A nanobody against a divergent 4Fe-4S mono-cluster protein from Melissococcus plutonius

The surface this nanobody covers is a patchwork of loops and short stretches of helix on a divergent 4Fe-4S mono-cluster domain-containing protein from Melissococcus plutonius. Charged side chains, exposed backbone and small nonpolar spots lie close together on it. Every verdict on binding here comes from a computed assessment of the interface, and the structures too are predicted, not measured.

Target sequence: MNEKTLIKNDYKKYYGKMIDVYYSKDICKHVGNCIKGDPNIFTVNRRPWIIPDNAMPDKVERVVNTCPTGALKFIRREDENKNEN

Starting nanobody: QVQLQESGGGLVQPGGSLRLSCAASGLTFPVINMSWYRQAPGKERELVATTPAVNGGAQYADSVKGRFTISRDNAKNTVSLQMNSLKPEDTAVYYCNLMEQVGYGLYNYWGQGTQVTVSS

The two are predicted to dock like this:
Amino acid sequence: MNEKTLIKNDYKKYYGKMIDVYYSKDICKHVGNCIKGDPNIFTVNRRPWIIPDNAMPDKVERVVNTCPTGALKFIRREDENKNEN
Amino acid sequence: QVQLQESGGGLVQPGGSLRLSCAASGLTFPVINMSWYRQAPGKERELVATTPAVNGGAQYADSVKGRFTISRDNAKNTVSLQMNSLKPEDTAVYYCNLMEQVGYGLYNYWGQGTQVTVSS
């Protein structure tokens, strides 16, 4: 899934130097797995509450992939221009 | 105005050690992240090590884990990278990055880069 599709589906982008994270409030309101995975990336009492640059991009990817609902997505910087399904 | 001064690069034999340092001046607001990036010829820039401001453990690329140690001094706004057991694959220009938070804005400051060359 590319960035244009994510924005079209109302995901909010959280920029990172190596990896971007996209979050949809409408799809999932339970972020507990993400916080437990790496609280430096995800902290609900902080603005912005998602800071991808606080962890390695491989760690960001792993934590995002534990979200069961698809409310969290990522695009690595090096993959930004690739087409997807 | 924010200025970053990098030091510690150079030429070293495989198995050797170097310590990079980056000192920042002109910062007015909290620095929430300090990190080191590197870029080898013909490759994309990669994150080597990052350390958040509070109780976030330092994180490292798998290729340097166990050999490199990032440390920060919040009082001096200085970040360092101790590089041990250096390999030719570590040859790159190393850049420090500091992230300052001003309100809800995140501002990144980059050093000019320091060359590390590991060659026999």
């Amino acid at each position: 899934m590319n960035e244009k599709t994510l924005i079209k589906n109302d995901y909010k982008k959280y920029y990172g130097k190596m990896i971007d994270v996209y979050y949809s409030k409408d799809i999932c309101k339970h972020v507990g797995n993400c916080i437990k995975g790496d609280p430096n990336i995800f902290t609900v009492n902080r603005r912005p509450w998602i800071i991808p640059d606080n962890a390695m991009p491989d760690k960001v990817e792993r934590v995002v992939n534990t979200c069961p609902t698809g409310a969290l997505k990522f695009i690595r910087r090096e993959d930004e221009n690739k087409n997807e399904n | 105005q924010v200025q970053l001064q990098e030091s510690g690069g150079g030429l070293v034999q495989p198995g050797g050690s170097l310590r990079l340092s980056c000192a920042a001046s002109g910062l007015t607001f909290p620095v929430i992240n300090m990190s080191w990036y590197r870029q080898a010829p013909g490759k994309e820039r990669e994150l080597v090590a990052t350390t958040p401001a509070v109780n976030g453990g330092a994180q490292y690329a798998d290729s340097v884990k166990g050999r490199f140690t990032i440390s920060r001094d919040n009082a001096k706004n200085t970040v360092s990278l101790q590089m041990n057991s250096l390999k030719p694959e570590d040859t790159a220009v190393y850049y420090c990055n500091l992230m300052e938070q001003v309100g809800y804005g995140l501002y990144n400051y980059w050093g000019q880069g320091t060359q590390v060359t590991v060659s026999s």

Residues are numbered sequentially along each chain, not by an antibody scheme, and changes are always in the binder. At the start, N33 in CDR1 and T50, P52 and Q59 in CDR2 meet the target's D38, N40 and D53 to M56. CDR3 reaches target K17, R47, P48, I51 and D53, while framework residues Y37, L47 and W110 rest against target K17, M18 and M56. Each design is made from the best design so far and compared with it.

The first design, I32V in CDR1, is predicted to be deleterious. The isoleucine only grazes target I51 and N54. With valine, one carbon smaller, the nanobody docks differently and this residue lies against target C28. So slight an original contact does little to explain the shift, and I32 stays.

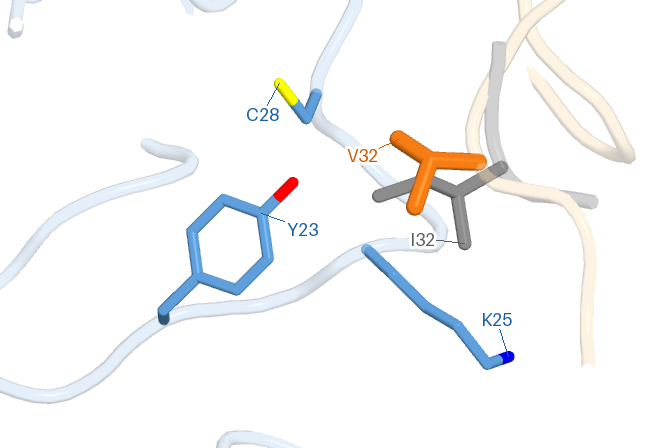
I32V near target Y23, K25 and C28, with the old binder laid onto the new pose; in close-ups the old side chain is gray, the new one orange and the target's residues blue. Dashes in these pictures mark polar contacts in a single prediction; the text counts only contacts that most of the models share.

T50V, in CDR2, is predicted to be beneficial. Threonine hydrogen-bonds to the backbone of target D53 and touches A55. Valine has nearly the same shape, with a methyl in place of the hydroxyl, and it gives up that bond while fitting against both N54 and A55. Elsewhere, binder Q59 stops packing against target M56, and binder N97 against target K17. The inference is that nonpolar packing suits this spot better than the hydrogen bond does. This becomes the best design so far, and the following designs carry V50.

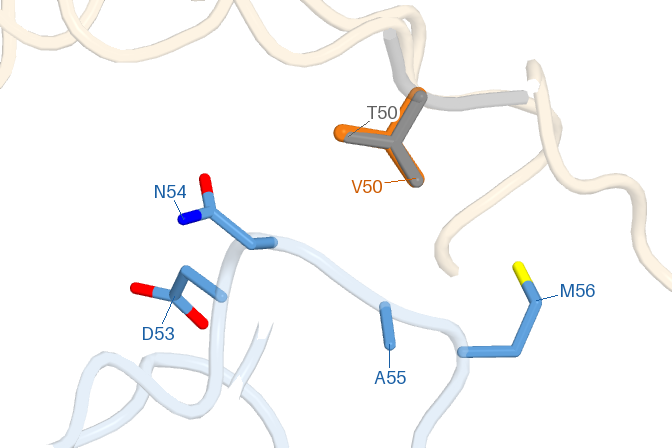
T50V beside target D53, N54, A55 and M56.

In CDR3, M99V is predicted to be deleterious. The long, flexible methionine lies against target D53, whereas valine only brushes K17. A short side chain that branches close to the backbone probably cannot reach across the same gap, so M99 is retained.

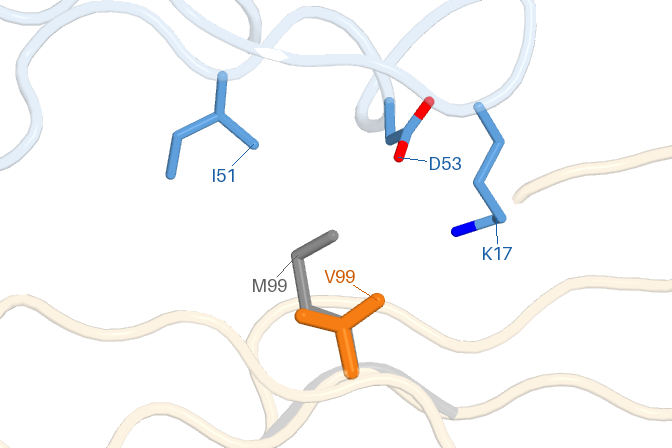
M99V with target K17, I51 and D53.

For Y104D, also in CDR3, the change is predicted to be strongly deleterious. The tyrosine rests on target R47, and with aspartate no reliable binding arrangement emerges. A negative charge might seem a natural partner for arginine, but arginine also offers a flat, extended surface that pairs well with aromatic rings. That broad contact is probably what the short aspartate cannot replace.

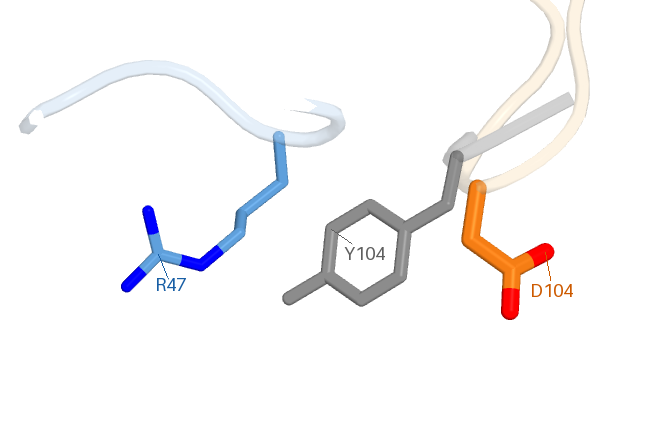
Y104D and target R47, with the variant laid onto the earlier design's pose.

Together, V50P/Y104P is predicted to be highly deleterious. The valine packs against target N54 and A55 and the tyrosine against R47, but the double proline variant cannot be placed with confidence. Proline restricts the backbone and removes its amide hydrogen, so either change could distort its part of the binder. Their effects cannot be separated here.

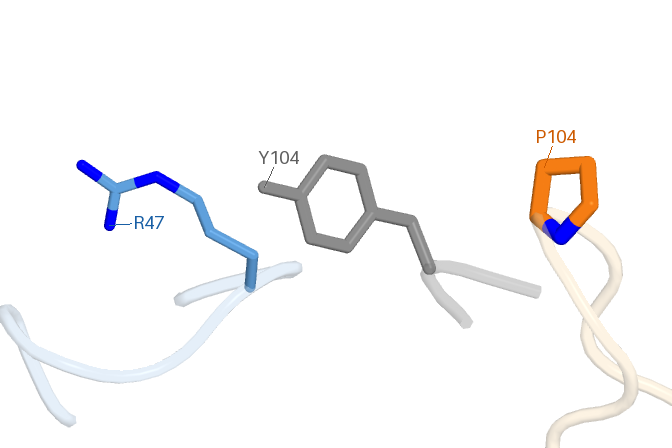
Y104P and target R47, with the variant laid onto the earlier design's pose.

The pair G56L/N108K is predicted to be severely deleterious. G56 in CDR2 has no consistent contact, while N108 in CDR3 both hydrogen-bonds to target K17 and lies against it. The variant has no dependable docking. Lysine at 108 would face another positive charge and could not accept the hydrogen bond, but leucine might also strain a loop that relies on glycine's flexibility.

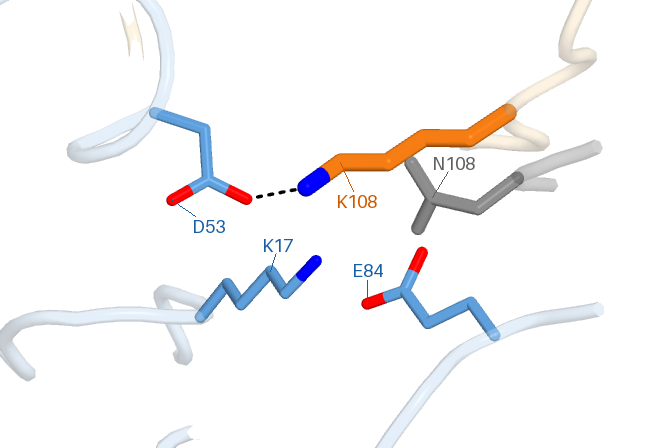
N108K with target K17, D53 and E84.

Q101S, a single change in CDR3, is predicted to be strongly deleterious. Glutamine hydrogen-bonds to the backbone of target R47, and with serine the model finds no convincing complex. Serine is polar too, but much shorter. A hydrogen bond needs the right distance and direction, so the likely problem is reach.

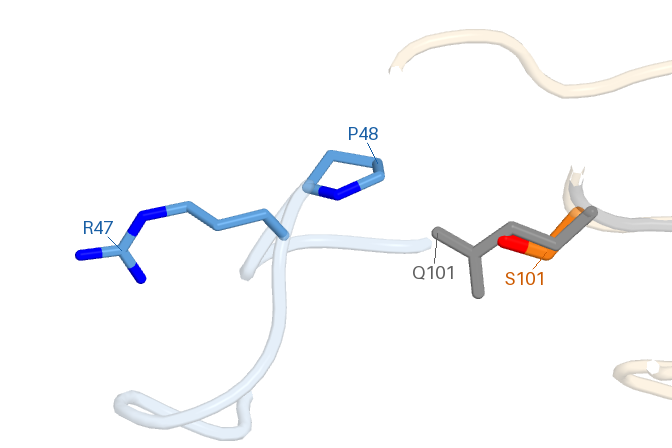
Q101S near target R47 and P48, with the variant laid onto the earlier design's pose.

Combining two CDR3 changes, M99H/Y104D is predicted to be very deleterious. The methionine's contact with target D53 and the tyrosine's with R47 give way to an uncertain placement of the whole binder. Since Y104D has this effect alone, the design says little about histidine at 99.

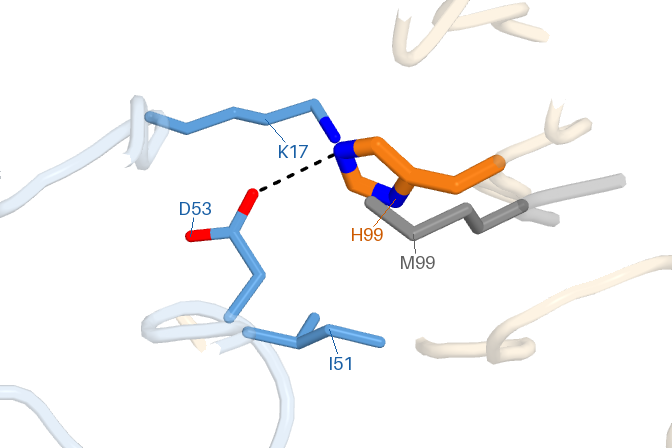
M99H with target K17, I51 and D53.

With Q59L/N97Y, the result is predicted to be strongly deleterious. Q59 in CDR2 hydrogen-bonds to target D38 and the backbone of M56 and touches A55, while N97 in CDR3 hydrogen-bonds to target K17. The variant sits differently, with the leucine against target K29 and H30 and the tyrosine lacking a regular partner. Losing polar anchors in two separate places plausibly releases the original arrangement, though neither change can be singled out.

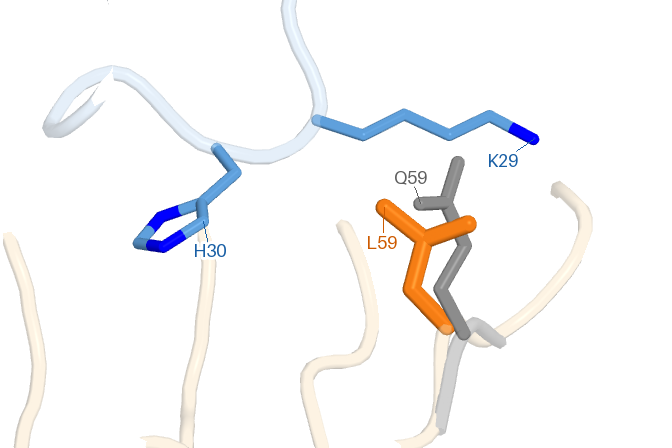
Q59L near target K29 and H30, with the old binder laid onto the new pose.

Back in CDR3, M99F is predicted to be sharply deleterious. Where methionine lies on target D53, phenylalanine ends up against K25 and V31 in another docking arrangement. All three side chains compared singly here are nonpolar, so that property is not enough. Valine seems too short and phenylalanine too broad and rigid for a space that methionine can bend into.

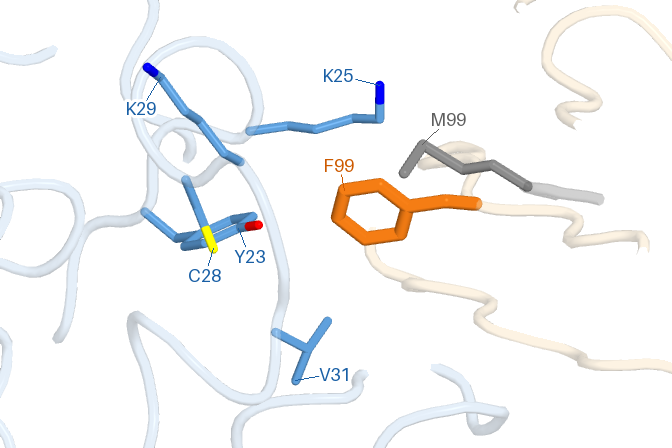
M99F among target Y23, K25, C28, K29 and V31, with the old binder laid onto the new pose.

I32F/Y104F is predicted to be highly deleterious. In the best design so far, I32 packs against target I51 and Y104 against R47, but with two phenylalanines no trustworthy complex appears. The ring at 32 may crowd its neighbours, or the hydroxyl at 104 may matter in a way the contacts do not show. Whether phenylalanine alone could serve at 104 remains open.

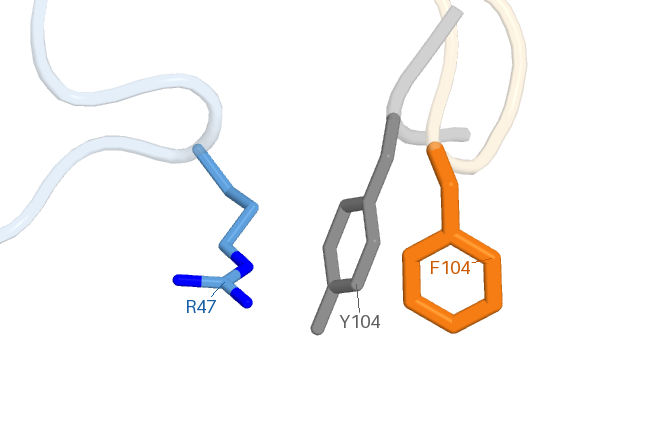
Y104F beside target R47.

At another CDR3 position, L106R is predicted to be severely deleterious. Leucine covers target P48 and I51, a small hydrophobic patch, and the arginine variant has no well-defined placement. Burying a charge there would cost its interactions with water and offer little in return. The nearby target R47 may add repulsion.

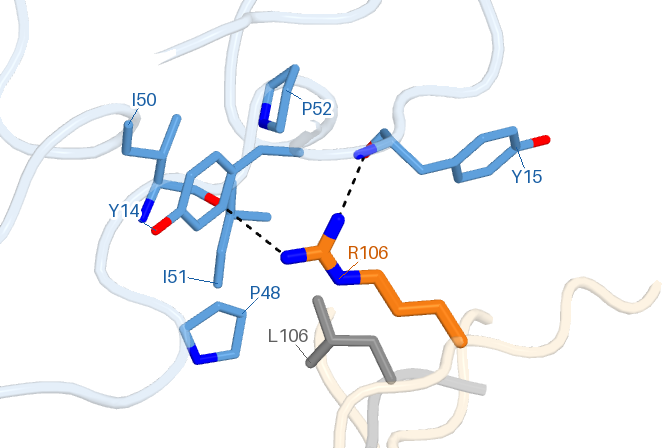
L106R with target Y14, Y15, P48, I50, I51 and P52.

N33G, in CDR1, is predicted to be strongly deleterious. Asparagine hydrogen-bonds to both target N54 and the backbone of D53, while glycine keeps no lasting contact. A new hydrogen bond forms from the backbone of binder V54 to target N40, but it does not compensate. The asparagine's amide, able to donate and accept, appears well matched to this polar spot.

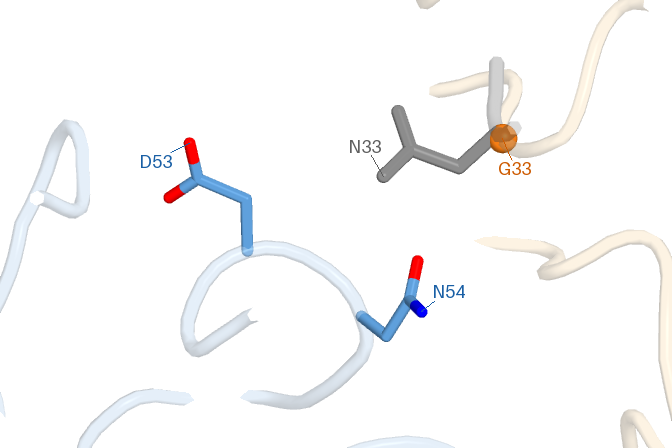
N33G next to target D53 and N54.

The CDR2 change V54L is predicted to be neutral. Valine and leucine each make only glancing contact with target N40. At the rim of the interface, an extra carbon apparently finds nothing to fill and nothing to collide with. The best design so far keeps V54.

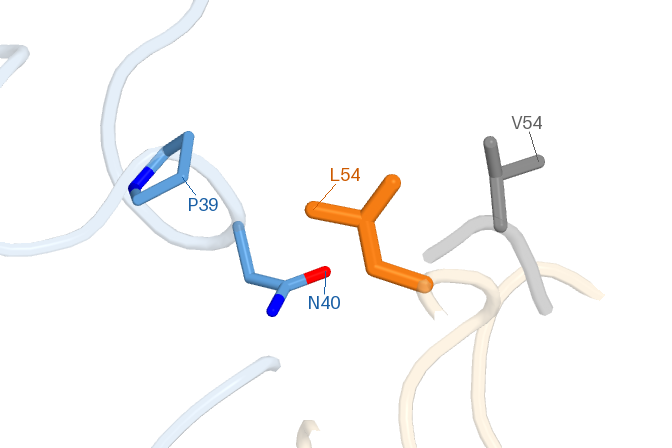
V54L near target P39 and N40.

Also in CDR2, V50G is predicted to be very deleterious. Valine's packing against target N54 and A55 disappears, and in a different binding arrangement the glycine just skims H30. Read alongside threonine, this suggests that position 50 needs a side chain to fill the space, preferably a nonpolar one.

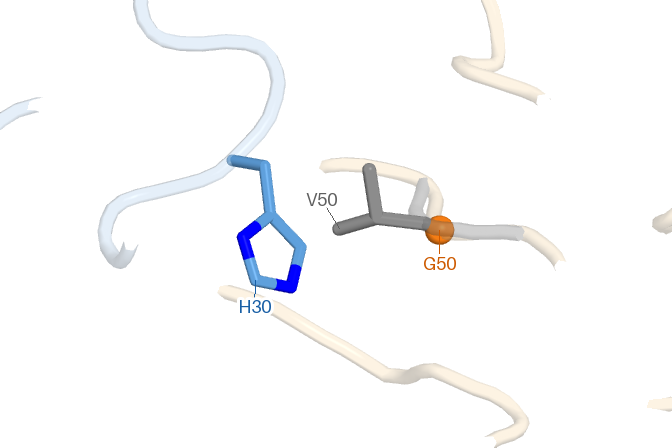
V50G near target H30, with the old binder laid onto the new pose.

Within CDR3, G103E/N108T is predicted to be strongly deleterious. G103 lightly touches target R47, and N108 bonds to and packs against K17. In the variant's altered docking, E103 hydrogen-bonds to R47 through backbone, while T108 lies on target V44 and makes a backbone hydrogen bond with N45. New contacts therefore need not mean a better predicted interface. Losing the link to K17 may contribute, but the glutamate could matter as much.

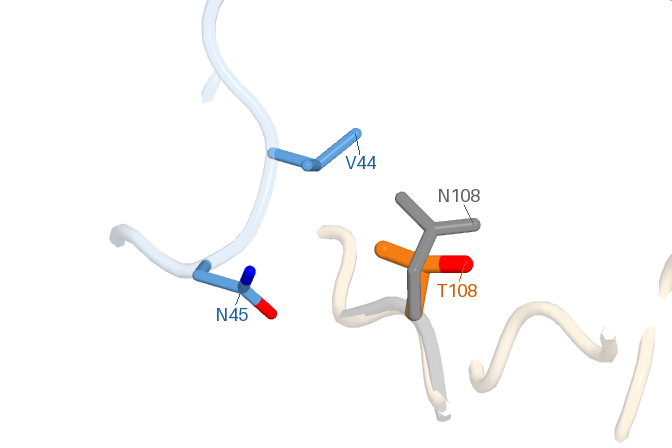
N108T near target V44 and N45, with the old binder laid onto the new pose.

F29G/P52V is predicted to be beneficial. Position 29, in CDR1, has no persistent target contact with either residue. In CDR2, valine at 52 lies against target N40 and N54, just as proline does. The gains appear elsewhere: binder N55 now hydrogen-bonds to target N40, and binder M99 also packs against target I51. Removing a bulky ring or a backbone constraint may let the loops settle more closely, but neither change is tested alone. Both are kept.

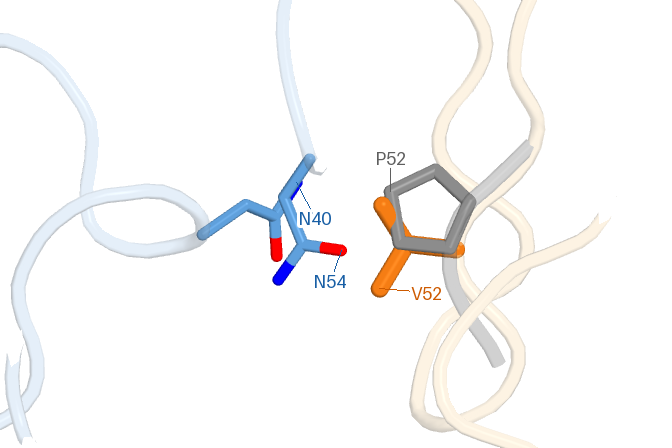
P52V beside target N40 and N54.

That design, carrying F29G/T50V/P52V, is the best overall. It is predicted to be a large improvement on the start, although confidence in its modelled interface is only moderate.

Final nanobody: QVQLQESGGGLVQPGGSLRLSCAASGLTGPVINMSWYRQAPGKERELVAVTVAVNGGAQYADSVKGRFTISRDNAKNTVSLQMNSLKPEDTAVYYCNLMEQVGYGLYNYWGQGTQVTVSS

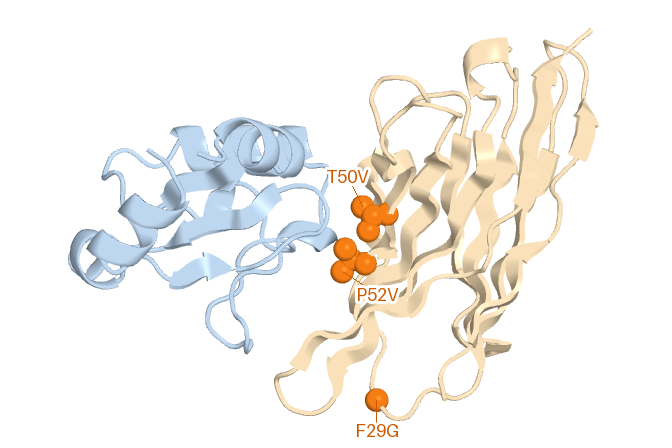
The whole final complex, with the target pale blue, the binder pale orange and the side chains that differ from the start as orange spheres.

Against this target, the predictions favor polar side chains of the right length, supported by closely fitted nonpolar ones. Along target D53 to A55, they favor asparagine at binder position 33 for hydrogen bonding, valine at 50 for packing and a flexible methionine at 99. Around target R47, P48 and I51, they favor a long polar glutamine at 101, tyrosine at 104 and a hydrophobic leucine at 106.

The evidence is less direct for binder Q59, which bonds to target D38 and M56, and for binder N97 and N108, whose amides bond to target K17 alongside the packing of Y37 and W110. These three amides are changed only in pairs of changes, but keeping them is the cautious reading. Likewise, G29 and V52 are supported only together. Binder E44 and D62 sit near the like-charged target E78 and D58, and whether relieving that would help is untested.

The predictions argue against shortening the side chains at 33 and 101, emptying position 50, putting a short branch or a bulky phenyl ring at 99, and introducing aspartate at 104 or arginine at 106. Position 32 is sensitive even to a small trim, whereas binder position 54, at the rim, accepts valine or leucine about equally.